Student: The target is the transglycosylase SLT domain-containing protein from Acetobacteraceae: MNPNYGLDPGQVKNFIVVPTLTAMGSQFASIAAINLVLGIAMAESRLRYVRQRTNGGYGRARGLCQMEPDTHNDCWTNWLNAPAQASVALVIRGFIGNLTPDADLMISNQAYDFAMARIKCWRDRGPLPAWNDPVGMSAFHKRVYNTAGGAADASANVVHFKAAIAA

The starting binder is: SEQEEKDQKKIERKLANVYKAVDKIFKLVPSGDYEVKELEKLLKDFQKAVDELIDAADDAGKEDEKEAMEIAKNMFSNIINKVIAEKAA

The predicted pose of the binder on its target:
């Protein structure tokens, strides 16, 4: 059964994720990274919503990649603001016109949304899953990106990473 | 096919050149110790590298890859042009 995605995954890959990660530099832009980050967005929001949906309202997660403000702020405070990350931080600030970083910018700015998701994945030590390993990608997503939420079934999310690879 | 393999290898070589051009800019800009003309030259080198990649993608009939690189070219150029403008002010 093919999950019902809002935006076309191929268009998101080609016209948002690839250009964004390419601009961030070669270490951020592998095929594995592109497929992983696209698949995270497909699993998190079905590419359909930019605010976390809750019963009767909206939750704290922002953007197609559904990052919470605390995670966004931690990426800046404890990583992107360090001198070693000056180059990629310059690029990410450029995506938001040098505005002060704010988690709400991920709602309306797709390059910023995917860039922050990519940074979260980068900060995990060790290699990314292979570009064609959807089981590995789903496991990575659960361990690194969506660690809250208890018993989320990585097996159930594999379909999203298969679709991201195929996009 | 043999032609598809040649096309893909050419695209990969051109992409590597794009990243080399990006890396030179990334080494220069954080130092703060550069002249506007120096960064302008590196930006032109980057744009030429991307144009060659775009041509290779176009020759291979890879329209989506061509468009993705056009977008990346514009995104990166806009960022670096702003850096140039701020340095010149």
């Amino acid at each position: 059964m093919n999950p019902n995605y809002g935006l076309d995954p191929g268009q998101v890959k080609n016209f948002i994720v690839v250009p964004t990660l390419t601009a961030m530099g070669s270490q951020f832009a592998s095929i594995a990274a592109i497929n992983l980050v696209l698949g995270i967005a497909m699993a998190e929001s079905r590419l359909r919503y930019v605010r976390q949906r809750t019963n009767g309202g909206y939750g704290r997660a922002r953007g197609l990649c559904q990052m919470e403000p605390d995670t966004h702020n931690d990426c800046w405070t404890n990583w992107l603001n360090a001198p070693a990350q000056a180059s990629v931080a310059l690029v990410i600030r450029g995506f938001i016109g040098n505005l002060t970083p704010d988690a709400d910018l991920m709602i309306s700015n797709q390059a910023y949304d995917f860039a922050m998701a990519r940074i979260k994945c980068w900060r995990d030590r060790g290699p990314l899953p292979a570009w064609n390993d959807p089981v590995g990608m789903s496991a990575f997503h659960k361990r690194v990106y969506n660690t809250a939420g208890g018993a989320a079934d990585a097996s159930a999310n594999v379909v999203h990473f298969k679709a991201a690879i195929a996009a | 096919s043999e032609q598809e393999e040649k096309d893909q290898k050419k695209i990969e070589r051109k992409l590597a050149n794009v990243y080399k051009a990006v890396d030179k800019i990334f080494k220069l800009v954080p130092s703060g110790d550069y002249e506007v003309k120096e960064l302008e030259k590196l930006l032109k080198d980057f744009q030429k590298a991307v144009d060659e990649l775009i041509d290779a993608a176009d020759d291979a009939g890879k329209e989506d890859e061509k468009e993705a690189m056009e977008i990346a070219k514009n995104m990166f150029s806009n960022i670096i042009n702003k850096v140039i403008a701020e340095k010149a002010a």

Tutor: All the structures and outcomes here are computed predictions, and none is verified by measurement.

Student: Does E67->P make this a weaker binder?

Tutor: Yes, it is predicted to be far weaker. Binder E67, in helix 3, rests against target F15, and with proline no reliable pose emerges. Proline lacks the backbone NH a helix needs, so it probably distorts this stretch.

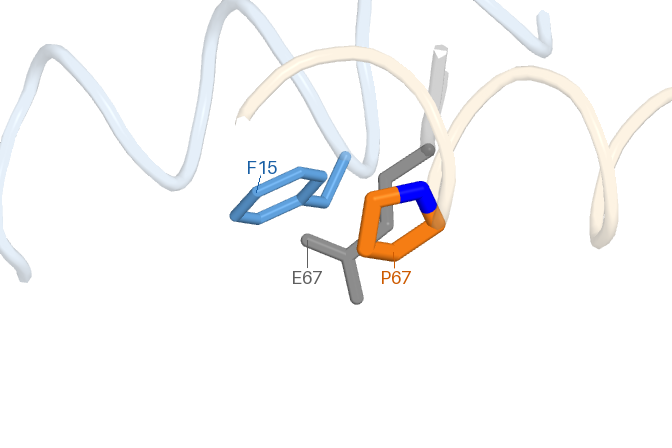
E67->P laid onto the parent's pose near target F15, with the old side chain gray, the new one orange and target residues blue. The close-ups each come from a single predicted structure, whose polar contacts are dashed; the description keeps to bonds found in a majority of the models.

Student: Would F76->R hurt how it sticks?

Tutor: Yes, it's predicted to hurt badly. The binder's F76 packs against target A23, whereas the arginine variant has no convincing placement. A small nonpolar partner likely offers nothing to offset burying a charge.

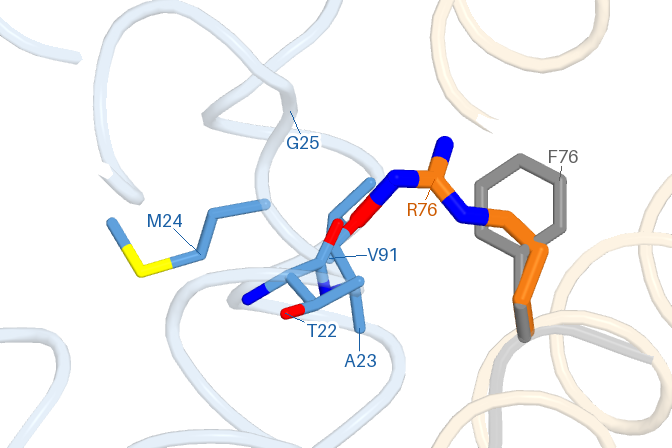
F76->R beside target T22, A23, M24, G25 and V91.

Student: Following P30->D and A72->I, how does the binder compare with the parent?

Tutor: Its predicted binding is much worse. Binder position 30, in helix 1, trades packing on target A86 for a hydrogen bond to S87, while I72 keeps alanine's partners, target P19 and T22. Elsewhere, binder F26 loses its backbone hydrogen bond to S87, and binder M75 leaves P19. Neither replacement can be blamed alone.

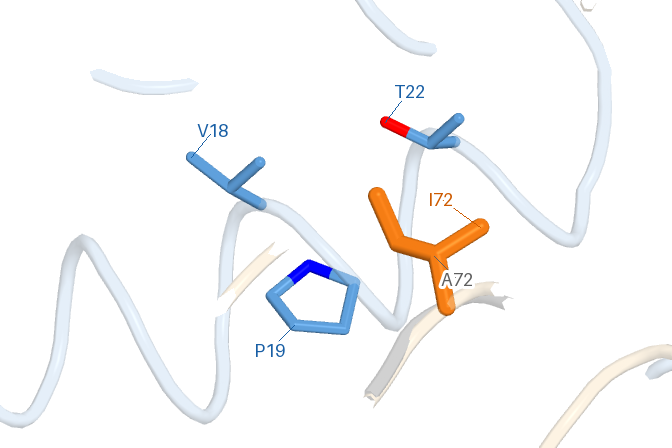
A72->I beside target V18, P19 and T22.

Student: So if I introduce I84->L, does binding go down?

Tutor: No, it is expected to hold steady. Neither side chain makes lasting target contact from this helix 3 position, and the two are chemically similar.

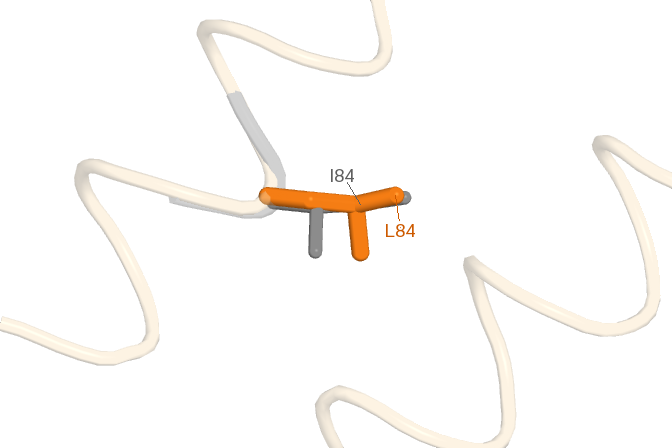
I84->L, with no target residue close enough to be drawn.

Student: True or false: A68->S with A72->P weakens binding.

Tutor: True, the prediction is far weaker. In the parent's helix 3, A68 grazes target N14, F15, V18 and P19, and A72 sits on P19 and T22. The variant finds no dependable pose. A helix-breaking proline is a plausible cause, but serine's part can't be separated.

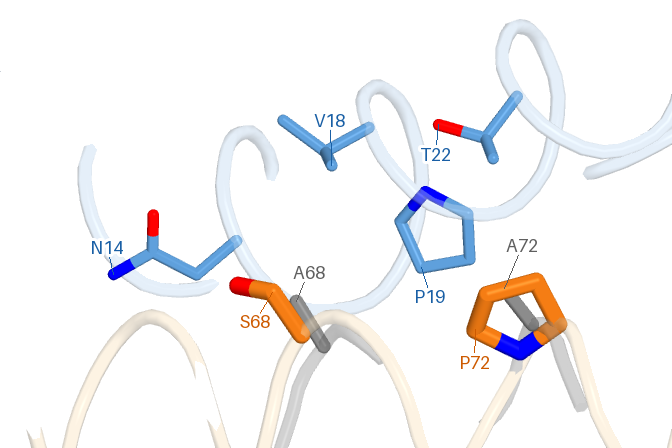
A68->S and A72->P beside target N14, V18, P19 and T22.

Student: Do V22->L and A68->I make it a weaker binder?

Tutor: Yes, much weaker in the prediction. Binder V22, in helix 1, only brushes target G25, and A68 lies lightly against the target's helix around F15. With both enlarged, the docking becomes uncertain. Crowding at either site could be responsible.

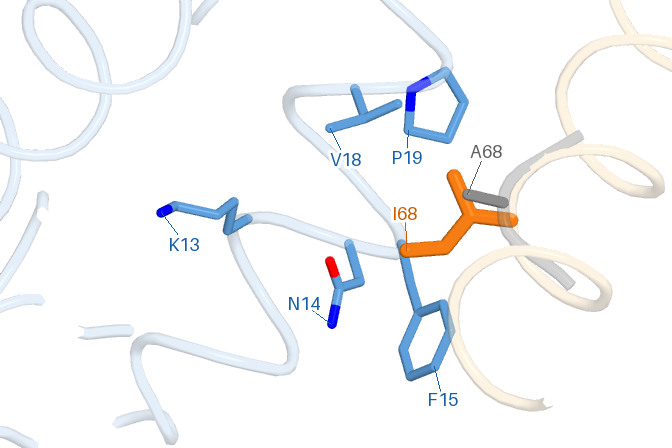
A68->I laid onto the parent's pose near target K13, N14, F15, V18 and P19.

Student: Would I71->T with K82->V hurt?

Tutor: Yes, a large loss is expected. Binder I71 covers target F15 and P19, while K82, further along helix 3, hardly reaches target G97 and N98. No trustworthy complex forms afterwards. Smaller, more polar threonine may cover those rings poorly, though this pair doesn't isolate it.

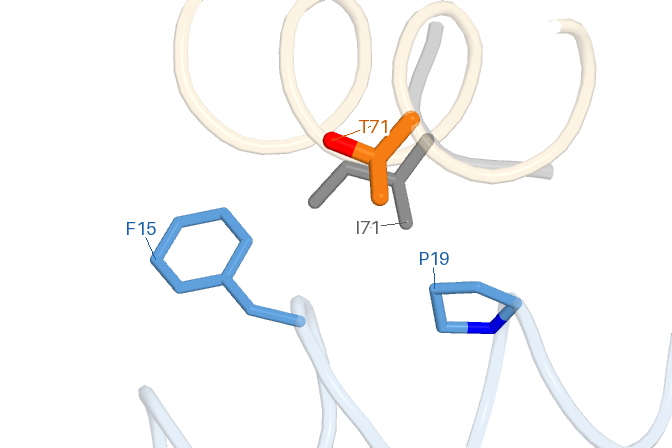
I71->T laid onto the parent's pose near target F15 and P19.

Student: Following Y19->T and A68->V, how does it compare?

Tutor: It is modelled to bind far worse, with no settled pose. Binder Y19, in helix 1, spreads over target T22, G25 and S26, a reach threonine lacks. Valine also adds bulk at 68. Every variant enlarging A68 fares badly, but each carries a second replacement, so a need for alanine remains a guess.

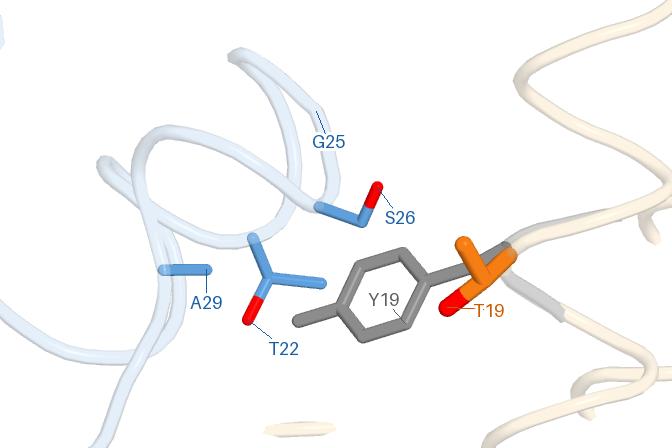
Y19->T laid onto the parent's pose near target T22, G25, S26 and A29.

Student: If I introduce I79->N, does binding go down?

Tutor: Yes, predicted binding drops sharply. Binder I79, in helix 3, nestles against target V91, G94 and F95, and asparagine leaves the complex ill-defined. Its amide probably gives up water without finding good partners on this greasy patch.

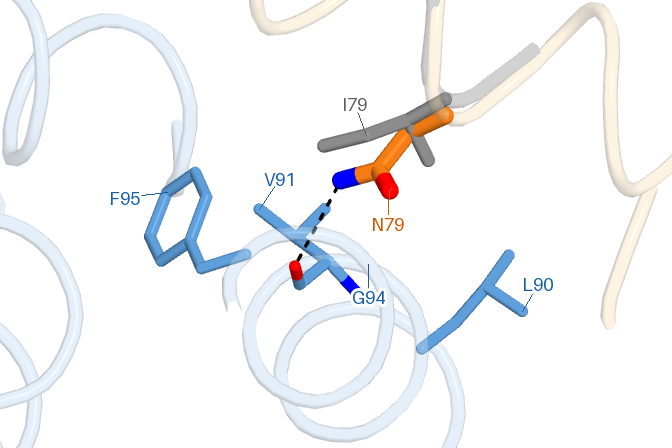
I79->N beside target L90, V91, G94 and F95.

Student: True or false: P30->K with N81->E weakens binding.

Tutor: False, it is predicted to become stronger. Binder P30 packed on target A86, whereas K30 just skims P83 and A84. Position 81 makes no steady target contact either way, and binder F26 loses its backbone hydrogen bond to S87. These contacts don't explain the gain, and neither replacement earns sole credit. Both are carried forward in the new parent.

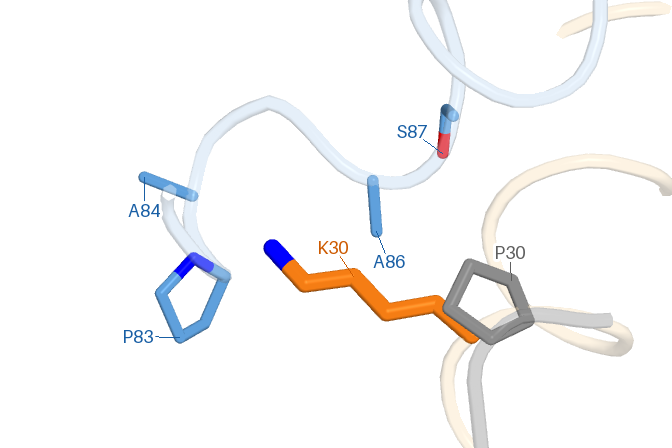
P30->K beside target P83, A84, A86 and S87.

Student: Does A72->F make it a weaker binder?

Tutor: No, a stronger one, by prediction. Binder F72 keeps target P19 and T22 and adds A23. Binder Y19 gains a hydrogen bond to T22's backbone, although F26 slips off target M24. The flat ring likely covers more nonpolar surface. Bulk alone may not suffice, since isoleucine, in its paired variant, added no partner. F72 joins the parent.

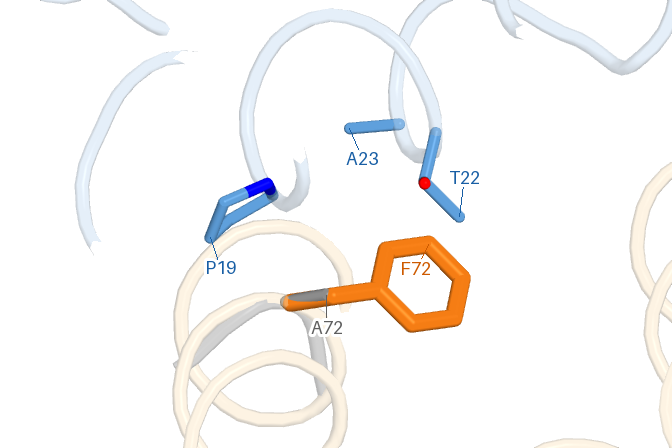
A72->F beside target P19, T22 and A23.

Student: Would V22->Q hurt?

Tutor: No, it should help, according to the prediction. Binder V22 has no steady target contact in this parent, but glutamine hydrogen-bonds to the backbone of target T22 and A23. Binder K30 now packs on target A86, while Y19 gives up its bond to T22 and its contact with G25. Glutamine's long reach and amide tip probably suit these backbone groups, which neither valine nor leucine side chains can hydrogen-bond to. Q22 is kept.

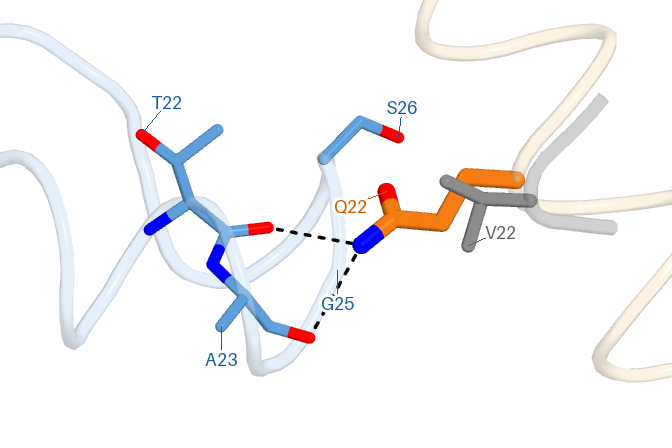
V22->Q beside target T22, A23, G25 and S26.

Student: Following F72->D, how does it compare with the parent?

Tutor: Computed binding is far worse. The binder's ring on target P19, T22 and A23 is gone, and no credible pose remains. Aspartate likely both uncovers that surface and puts a charge against it.

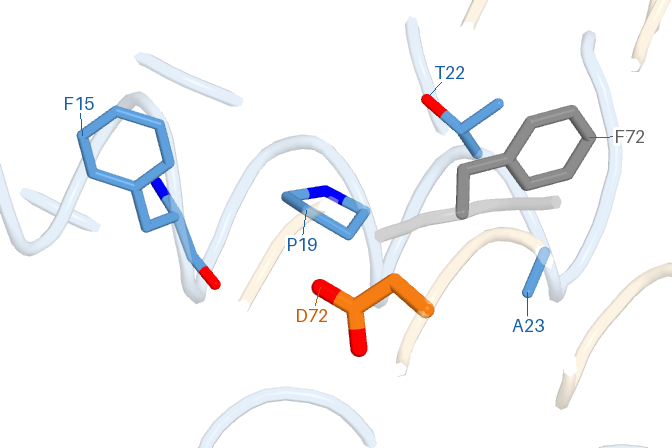
F72->D beside target F15, P19, T22 and A23.

Student: So if I introduce F26->Y, does binding go down?

Tutor: Yes, it is predicted to drop. Binder F26 packs on target M24, S87 and V91. Tyrosine keeps the latter two and hydrogen-bonds to the backbone of target A23, but loses M24, and binder K30 leaves A86. The new bond may not repay the cost of fitting a hydroxyl here.

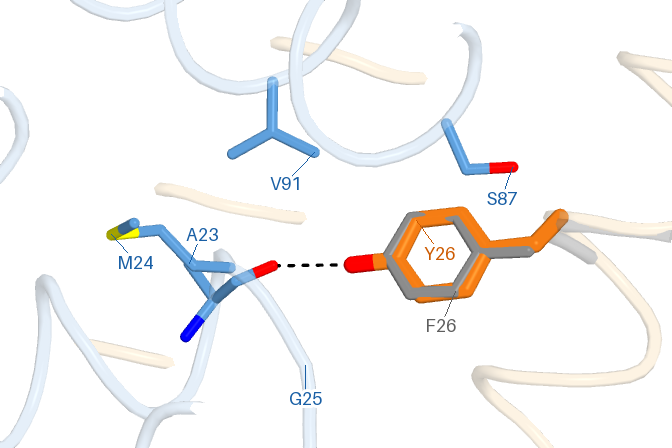
F26->Y beside target A23, M24, G25, S87 and V91.

Student: True or false: K82->N weakens binding.

Tutor: False, predicted binding barely shifts. Binder K82 only grazes target G97 and N98, and asparagine makes no lasting contact, so little seems at stake. The parent keeps its lysine.

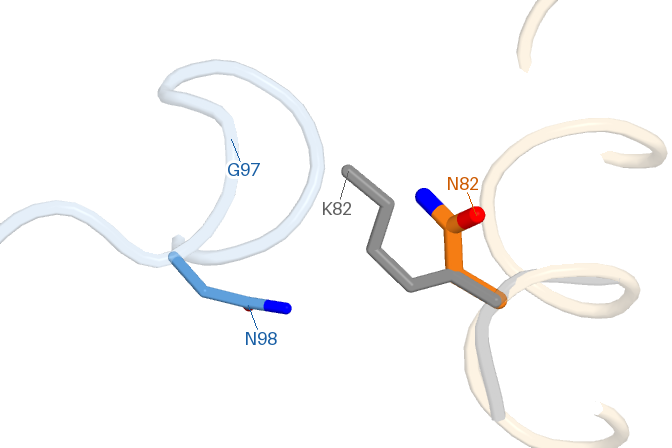
K82->N beside target G97 and N98.

Student: Which design comes out best overall?

Tutor: The one carrying V22->Q, P30->K, A72->F and N81->E, predicted to bind far better than the start, with a confidently modelled interface: SEQEEKDQKKIERKLANVYKAQDKIFKLVKSGDYEVKELEKLLKDFQKAVDELIDAADDAGKEDEKEAMEIFKNMFSNIIEKVIAEKAA

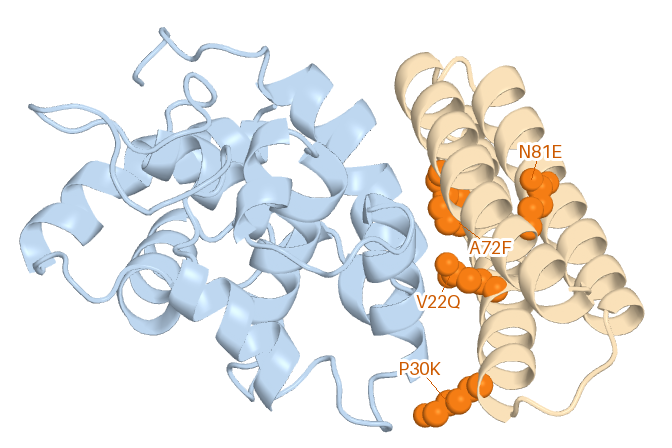
The whole final complex, with the target pale blue, the binder pale orange and side chains that differ from the start as orange spheres.

Student: What does this target want from a binder?

Tutor: The predictions favor a nonpolar face on binder helix 3: I71 on target F15 and P19, F72 on P19, T22 and A23, M75 on P19 and F95, F76 on A23, I79 on V91, G94 and F95, and V83 on L90. Single replacements support this at 72, 76 and 79. At the edge, binder D64 hydrogen-bonds to target N14, and E67 rests on F15.

From helix 1, they favor glutamine at 22 to reach the backbone of target T22 and A23, and phenylalanine over tyrosine at 26, against M24, S87 and V91. Binder Y19 and K30 flank these, on target S26 and A86, though neither is tested alone. Binder positions 82 and 84 tolerate the mild changes tried.

The predictions argue against proline within helix 3, against charged or polar side chains at 72, 76 and 79, and, more tentatively, against extra bulk at 68.